User: The target is an ABM domain-containing protein from Actinomycetota.

Target sequence: MSVVKINALHVPVGQGAELEGRFAARARMVDGEPGFEGFTLLRPVKGDDRYFVMTIWASQESFDAWRTKTADHGPVIDGRKPVATGADLLEFEVVDLP

Starting minibinder: MEELLKEIKEALKKHLEKFLKKTDSETDAKIAVKLYKNYTKWLEEAFKKNDKEKIIALIYDMMEYFQSNINPPTEEEMKEFFEFAEKIEQ

Structure prediction before any mutation:
């Protein structure tokens, strides 16, 4: 069963372009991971003021395997000051509608 | 430096314990424990070397990694970690 993960990011006013640039560089880093099906960055327009980083995985198990593997990434990957000042992780199962 | 390391480790332990009380996922709990254990170890090593640049990089890396993976810090927790990094710069 496909799952969707959304990181809902609080981004300071004026920092959207910086955030978008960082994800442009990172978007393909997950390509080719087992079970990974897609990455989408959503810019807020109306109704919510957060950026949504959406990933789609073939299963919860594939997402967990990826997180477990990356938990051993080493002492530092990037080290740059985060753009987002807060985040929420929202997790969904895809409902197959008739 | 020694007192600041202690404060950072206490903050990390507090944030992990808060997450472990909330989660009903054994998988999420194991991932969180692993991440907090790894960052604590790496911070201790960087503090022993008095490597300010590495300490700041580790704090920032940890903040962003959790935002993307597990137990994303609240806005207040992010502020606390930013303040730790600022103290190291001073």
């Amino acid at each position: 069963m496909s799952v969707v993960k959304i990181n809902a990011l609080h981004v300071p006013v004026g920092q959207g372009a910086e955030l978008e640039g960082r994800f442009a560089a990172r978007a393909r880093m997950v390509d080719g991971e087992p079970g990974f099906e897609g990455f989408t960055l959503l810019r807020p327009v109306k109704g919510d003021d957060r950026y949504f980083v959406m990933t789609i995985w073939a299963s919860q198990e594939s997402f967990d395997a990826w997180r477990t593997k990356t938990a051993d990434h080493g002492p530092v990957i990037d080290g740059r000051k985060p753009v987002a000042t807060g985040a929420d992780l929202l997790e969904f199962e895809v409902v197959d509608l008739p | 430096m020694e007192e600041l390391l202690k404060e950072i480790k206490e903050a990390l332990k507090k944030h992990l314990e808060k997450f472990l009380k909330k989660t009903d996922s054994e998988t999420d709990a194991k991932i969180a424990v692993k991440l907090y254990k790894n960052y604590t170890k790496w911070l201790e090593e960087a503090f022993k070397k008095n490597d300010k640049e590495k300490i700041i990089a580790l704090i920032y890396d940890m903040m962003e990694y959790f935002q993307s993976n597990i137990n994303p810090p609240t806005e207040e927790e992010m502020k606390e970690f930013f303040e730790f990094a600022e103290k190291i710069e001073q």

All structures and outcomes here come from computation, not from experiment.

The first round is Leu58Phe, in binder helix 3, where leucine rests against target Pro75 and Val76. What happens?

Advisor: The rank is essentially unchanged. Phenylalanine keeps the contact with target Pro75 but loses Val76, so extra bulk seems to offer nothing. The starting sequence remains the working design.

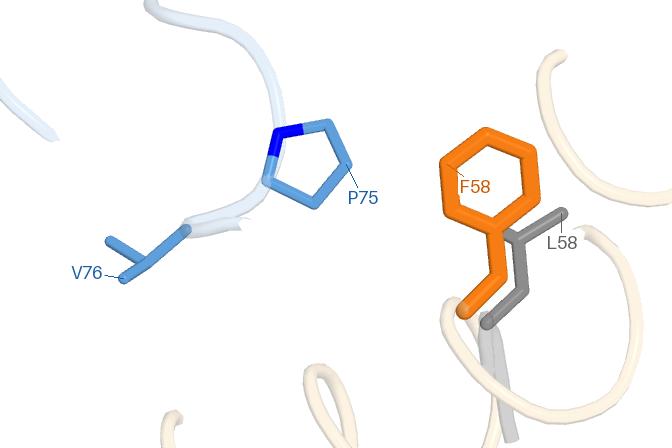
Leu58Phe beside target Pro75 and Val76, with the old side chain gray, the new one orange and target residues blue. These views use one predicted model apiece and draw its polar contacts as dashes; the text counts only contacts that most of the models share.

User: In the same helix, Gln67 hydrogen-bonds to the backbone of target Ala84 and touches Ala87. What about Gln67His?

Advisor: It ranks about level and is not kept. Histidine retains target Ala87 without the Ala84 bond, suggesting that bond is dispensable.

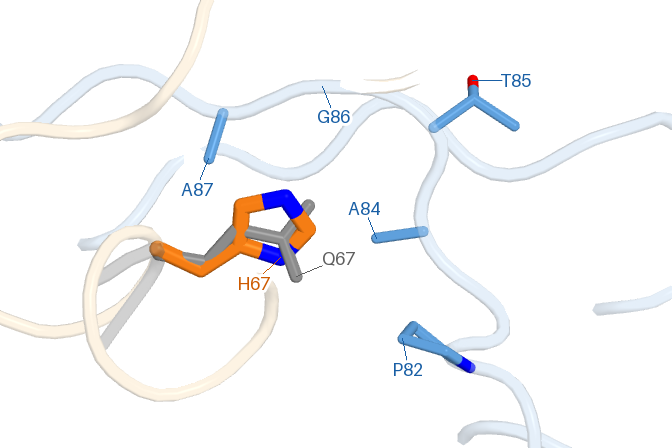
Gln67His near target Ala84 and Ala87.

User: Asp61 hydrogen-bonds to target His73 and touches Val76, while Met78, in binder helix 4, lies against target Pro82 and Thr85. How does Asp61Glu/Met78Lys fare?

Advisor: The pair ranks lower. Glu61 touches target Pro75 instead, and Lys78 keeps target Thr85 but trades Pro82 for a bond to the Ala84 backbone. Either the lost hydrogen bond or the lost nonpolar packing could be responsible.

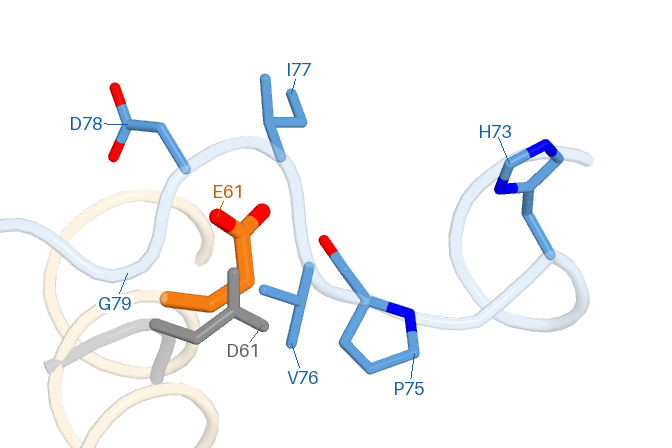
Asp61Glu with target His73, Pro75 and Val76.

User: And Ile31Ala, in helix 2, where isoleucine leans on target Arg67?

Advisor: That ranks lower. Alanine only grazes target Ala71 and is probably too short to cover the nonpolar stem of Arg67.

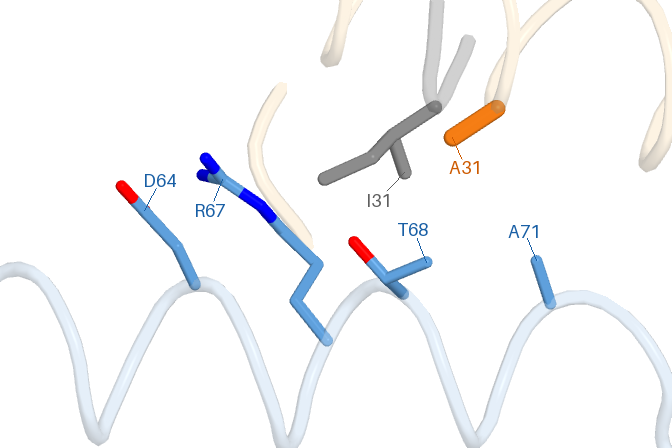
Ile31Ala near target Arg67, Thr68 and Ala71.

User: Further along helix 2, Asn38 hydrogen-bonds to the backbone of target Ala71. What does Asn38Tyr do?

Advisor: It makes little difference, so asparagine stays. Tyrosine lies against target Ala71 and Asp72 and hydrogen-bonds to the latter, apparently an even exchange.

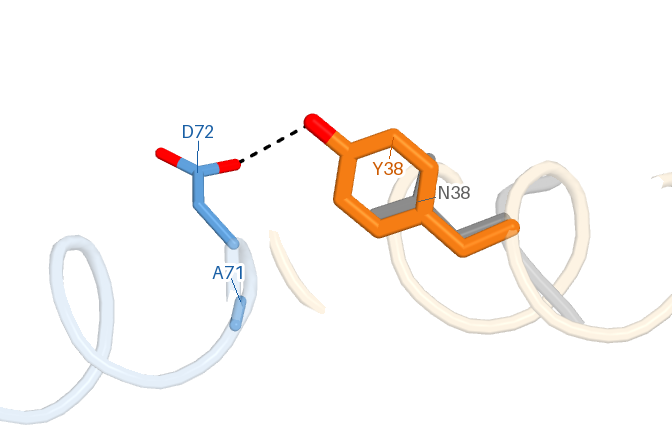
Asn38Tyr beside target Ala71 and Asp72.

User: Glu64, in helix 3, forms a salt bridge with target Arg26. What comes of Glu64Gln?

Advisor: A rough tie, and it is not adopted. Glutamine bonds to the backbone of target Asp78 and Arg80 and touches Pro82. These loop contacts may just offset the lost salt bridge.

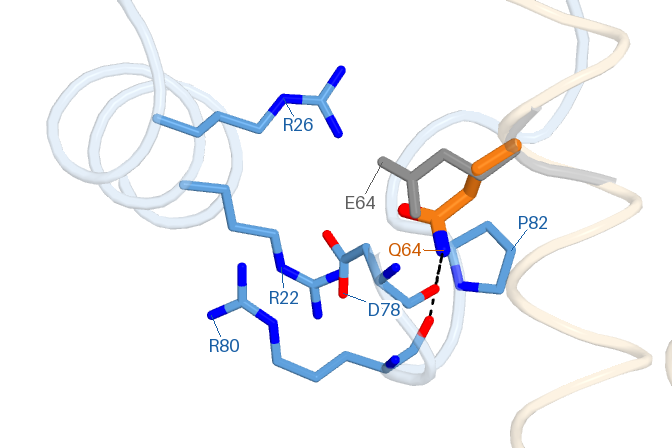
Glu64Gln with target Arg26, Asp78, Arg80 and Pro82.

User: Binder Tyr65 hydrogen-bonds to target Thr70 and the Ala71 backbone, and sits against Thr70 and His73. How does Tyr65Leu compare?

Advisor: It ranks much the same, leaving the working design unchanged. Leucine keeps only the packing against target Thr70, so the tyrosine's hydrogen bonds seem to add little.

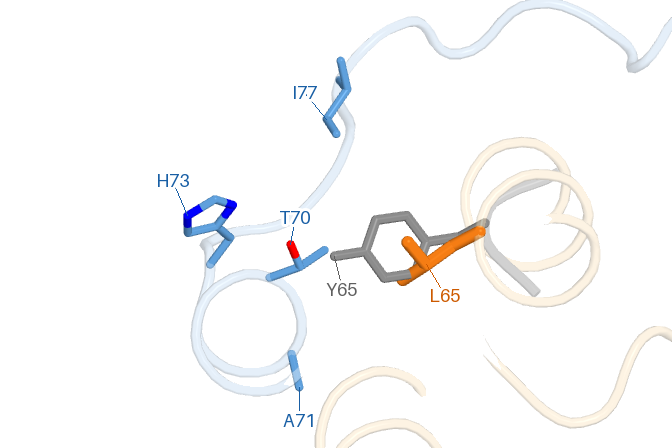
Tyr65Leu near target Thr70, Ala71 and His73.

User: Pro73, in a binder loop, brushes target Gly86 and Ala87, and Glu75, in helix 4, hardly reaches target Thr85. What about Pro73Ser/Glu75His?

Advisor: This design ranks lower. Ser73 bonds to the backbone of target Ala87, while His75 touches target His10 and Thr85 and bonds to the Thr85 backbone. However, binder Pro72 loses its packing against target Ala87 and Asp88, which may outweigh those gains.

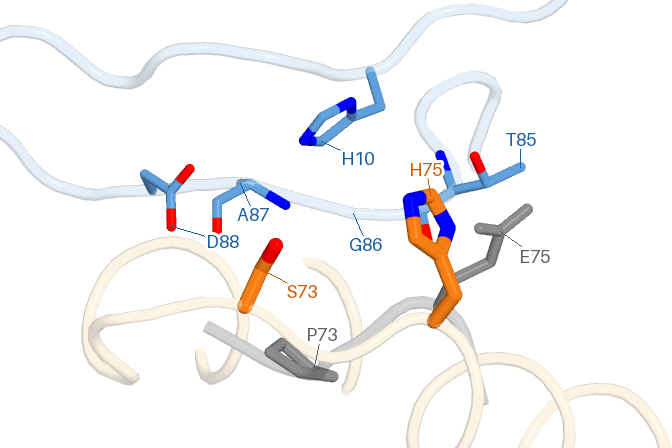
Pro73Ser/Glu75His near target His10, Thr85 and Ala87, with the old binder overlaid on the new pose.

User: Met63Gln/Tyr65Lys replaces a helix 3 methionine touching target Pro82, plus the tyrosine beside target Thr70. Where does it land?

Advisor: About level, and neither substitution is kept. Gln63 makes only faint contact with target Pro82, and Lys65 bonds to the target's Thr70 backbone. Both positions appear to tolerate flexible polar side chains.

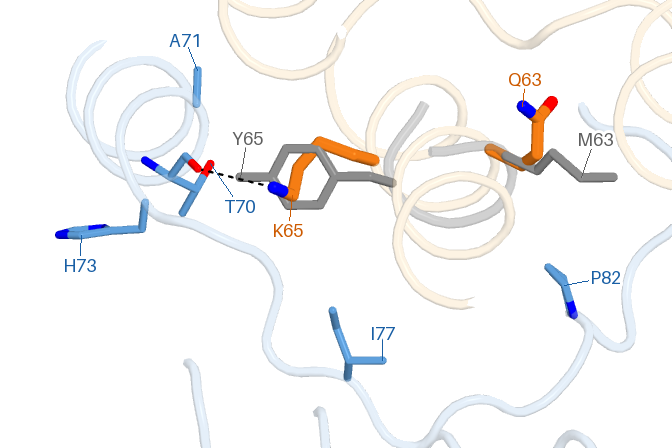
Met63Gln/Tyr65Lys with target Thr70, His73 and Pro82.

User: What about Glu64Asn, again at the glutamate paired with target Arg26?

Advisor: It ranks higher and becomes the working design. Asparagine bonds to the backbone of target Asp78 and Arg80 and touches Pro82, as glutamine does, but binder Asp61 also gains packing and a backbone hydrogen bond with target Asp78. The shorter amide plausibly draws this loop closer.

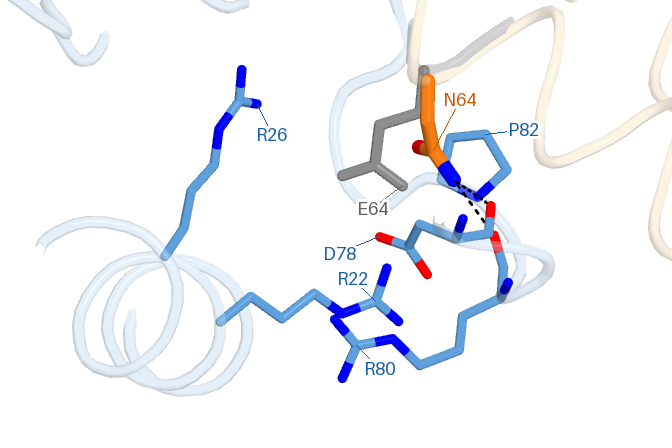
Glu64Asn with target Arg26, Asp78, Arg80 and Pro82.

User: Lys54Leu/Asn64Met changes that loop-bonding asparagine and a helix 3 lysine resting on target Val76. What follows?

Advisor: The rank is lower. Leu54 scarcely meets target Val76. Met64 keeps target Pro82 but lacks the amide's hydrogen bonds, and binder Asp61 loses its backbone bond to target Asp78. A looser loop is a likely cause, though Lys54Leu may contribute.

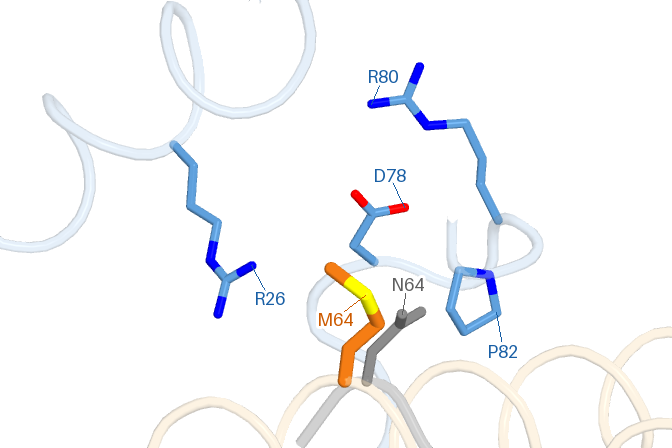
Asn64Met near target Asp78, Arg80 and Pro82.

User: How about Leu58Arg/Met78Lys? The leucine contacts target Pro75 and Val76, and the methionine target Pro82 and Thr85.

Advisor: It ranks far lower. Arg58 bonds to the backbone of target Gly74, and Lys78 to that of target Ala84, but both lose their proline contacts. Binder Lys54 and Ala57 also leave target Val76. Charges probably suit these nonpolar patches poorly, though neither substitution is tested alone.

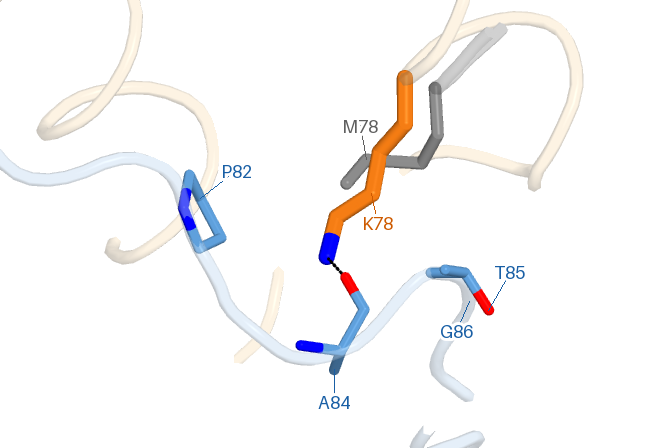
Met78Lys beside target Pro82, Ala84 and Thr85.

User: Binder Pro73 now skims target Ala87, and binder Glu75 lightly touches target His10 and Thr85. What does Pro73Leu/Glu75Gln do?

Advisor: The pair ranks higher, and both join the working design. Leu73 makes a backbone-to-backbone bond with target Ala87, Gln75 settles against target His10, and binder Ser68 and Asn69 gain backbone bonds to target Arg67 and Asn7, respectively. Serine also makes the Ala87 bond, so the advantage may lie in forming it without disturbing binder Pro72. Neither substitution can be credited alone.

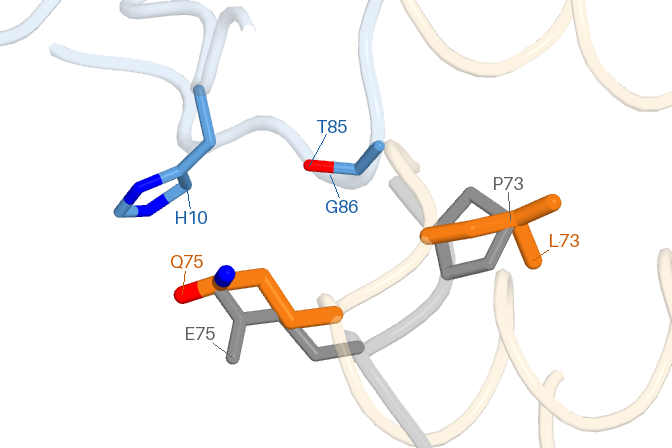
Pro73Leu/Glu75Gln with target His10, Thr85 and Gly86.

User: Ala57, in helix 3, just reaches target Gly79, and Pro72, in the binder loop, lies across target Ala87, Asp88 and Leu89. And Ala57Val/Pro72Met?

Advisor: Together they rank lower. Val57 meets target Val76, and Met72 adds target Asn7 to the proline's contacts, but binder Ser68 and Asn69 lose their new backbone bonds. Proline's rigidity may help shape that loop.

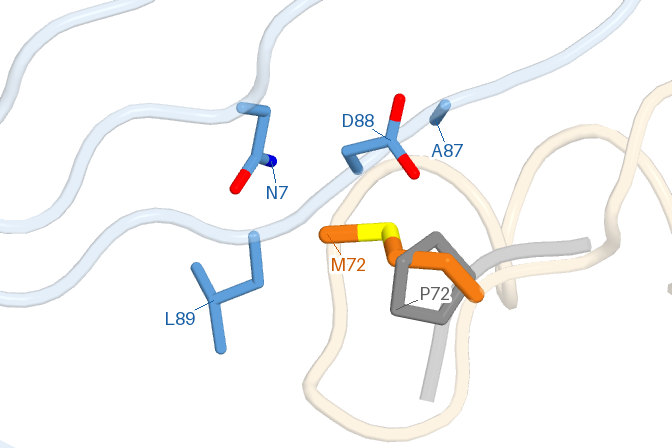
Pro72Met near target Asn7, Ala87, Asp88 and Leu89.

User: What about Ala57Val alone, at that alanine near target Gly79?

Advisor: The rank hardly moves, and alanine stays. Valine again touches target Val76, so the previous drop likely comes from Pro72Met, alone or in combination.

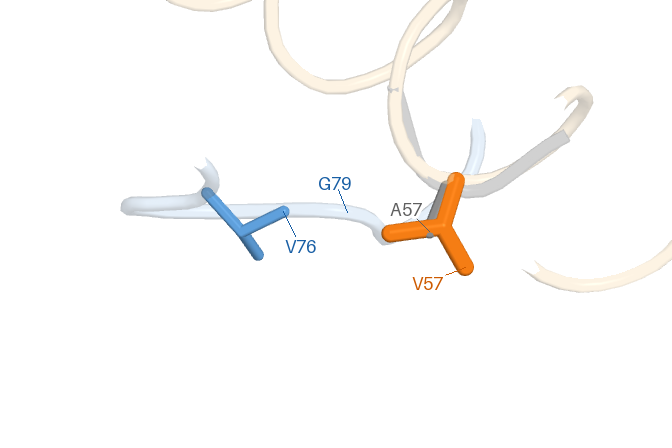
Ala57Val beside target Val76 and Gly79.

User: Binder Met63 rests on target Pro82. How does Met63Trp fare?

Advisor: It ranks much lower. Tryptophan spreads over target Pro82, Ala84 and Thr85, but binder Asn64 loses its bonds to target Asp78 and Arg80. The bulky ring probably displaces the loop.

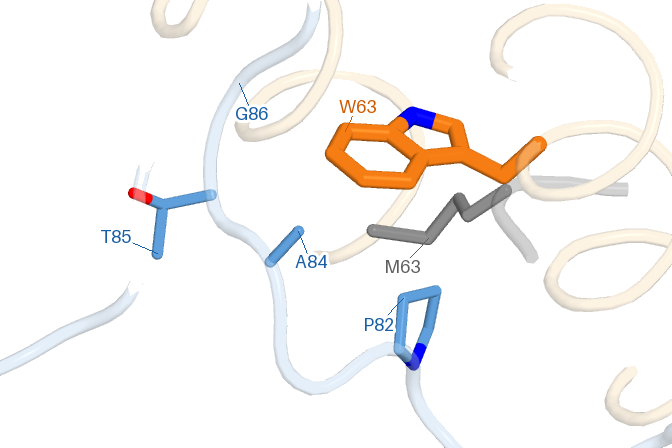
Met63Trp with target Pro82, Ala84 and Thr85.

User: Binder Ile31 now contacts target Arg67 and Thr68. What does Ile31Met give?

Advisor: A lower rank. Methionine keeps target Arg67 but not Thr68, and binder Lys34 loses target Ala71, as it does with Ile31Ala. Isoleucine's branched shape seems to fit better than either replacement.

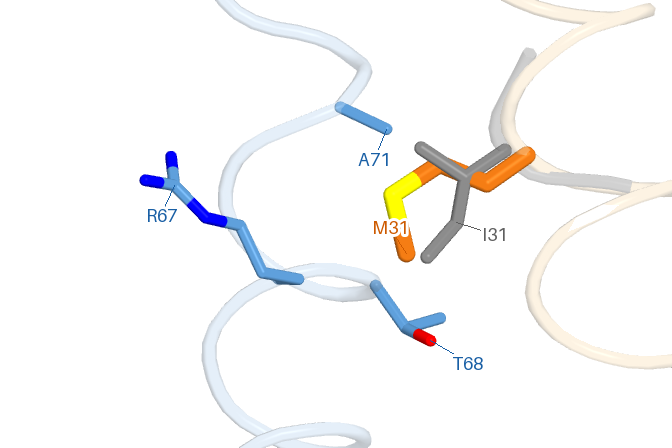
Ile31Met near target Arg67, Thr68 and Ala71.

User: Binder Tyr65 still bonds to target Thr70 and touches His73. What about Tyr65Asn?

Advisor: It ranks about even and is not kept. Asparagine makes no lasting target contact, again suggesting that this position contributes little.

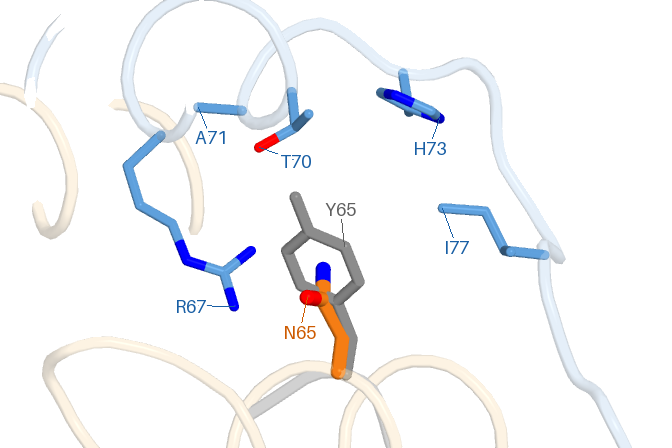
Tyr65Asn near target Thr70, Ala71 and His73.

User: Which design ranks highest overall?

Advisor: The one carrying Glu64Asn/Pro73Leu/Glu75Gln, which ranks far higher than the start and has a confidently predicted interface.

Final sequence: MEELLKEIKEALKKHLEKFLKKTDSETDAKIAVKLYKNYTKWLEEAFKKNDKEKIIALIYDMMNYFQSNINPLTQEEMKEFFEFAEKIEQ

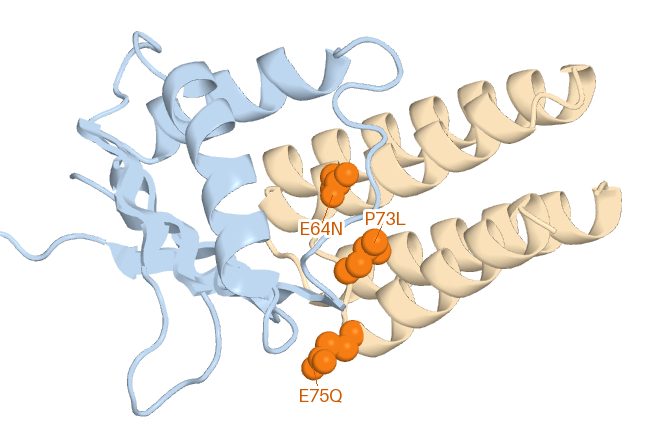
The final complex, with the target pale blue, the binder pale orange and the side chains changed from the start as orange spheres.

User: What does this target want from a binder?

Advisor: The predictions favor hydrogen bonds to the target's backbone, supported by nonpolar packing. Along the target loop from Gly74 to Pro82, they favor short polar side chains at binder positions 61 and 64, especially Asn64, with binder Tyr60, Met63, Met78 and Phe82 gathered around target Pro82. Along the target strand containing Ala87, they favor a rigid binder Pro72 with the Leu73 and Gln75 pair. Against the target helix bearing Arg67 and Thr68, they favor branched, nonpolar Ile31.

Binder positions 38, 57, 65 and 67 tolerate the substitutions tried without benefiting. The predictions disfavor tryptophan at 63, alanine or methionine at 31, and positive charges at 58 and 78 together. Added contacts tend not to help when they cost the backbone bonds nearby.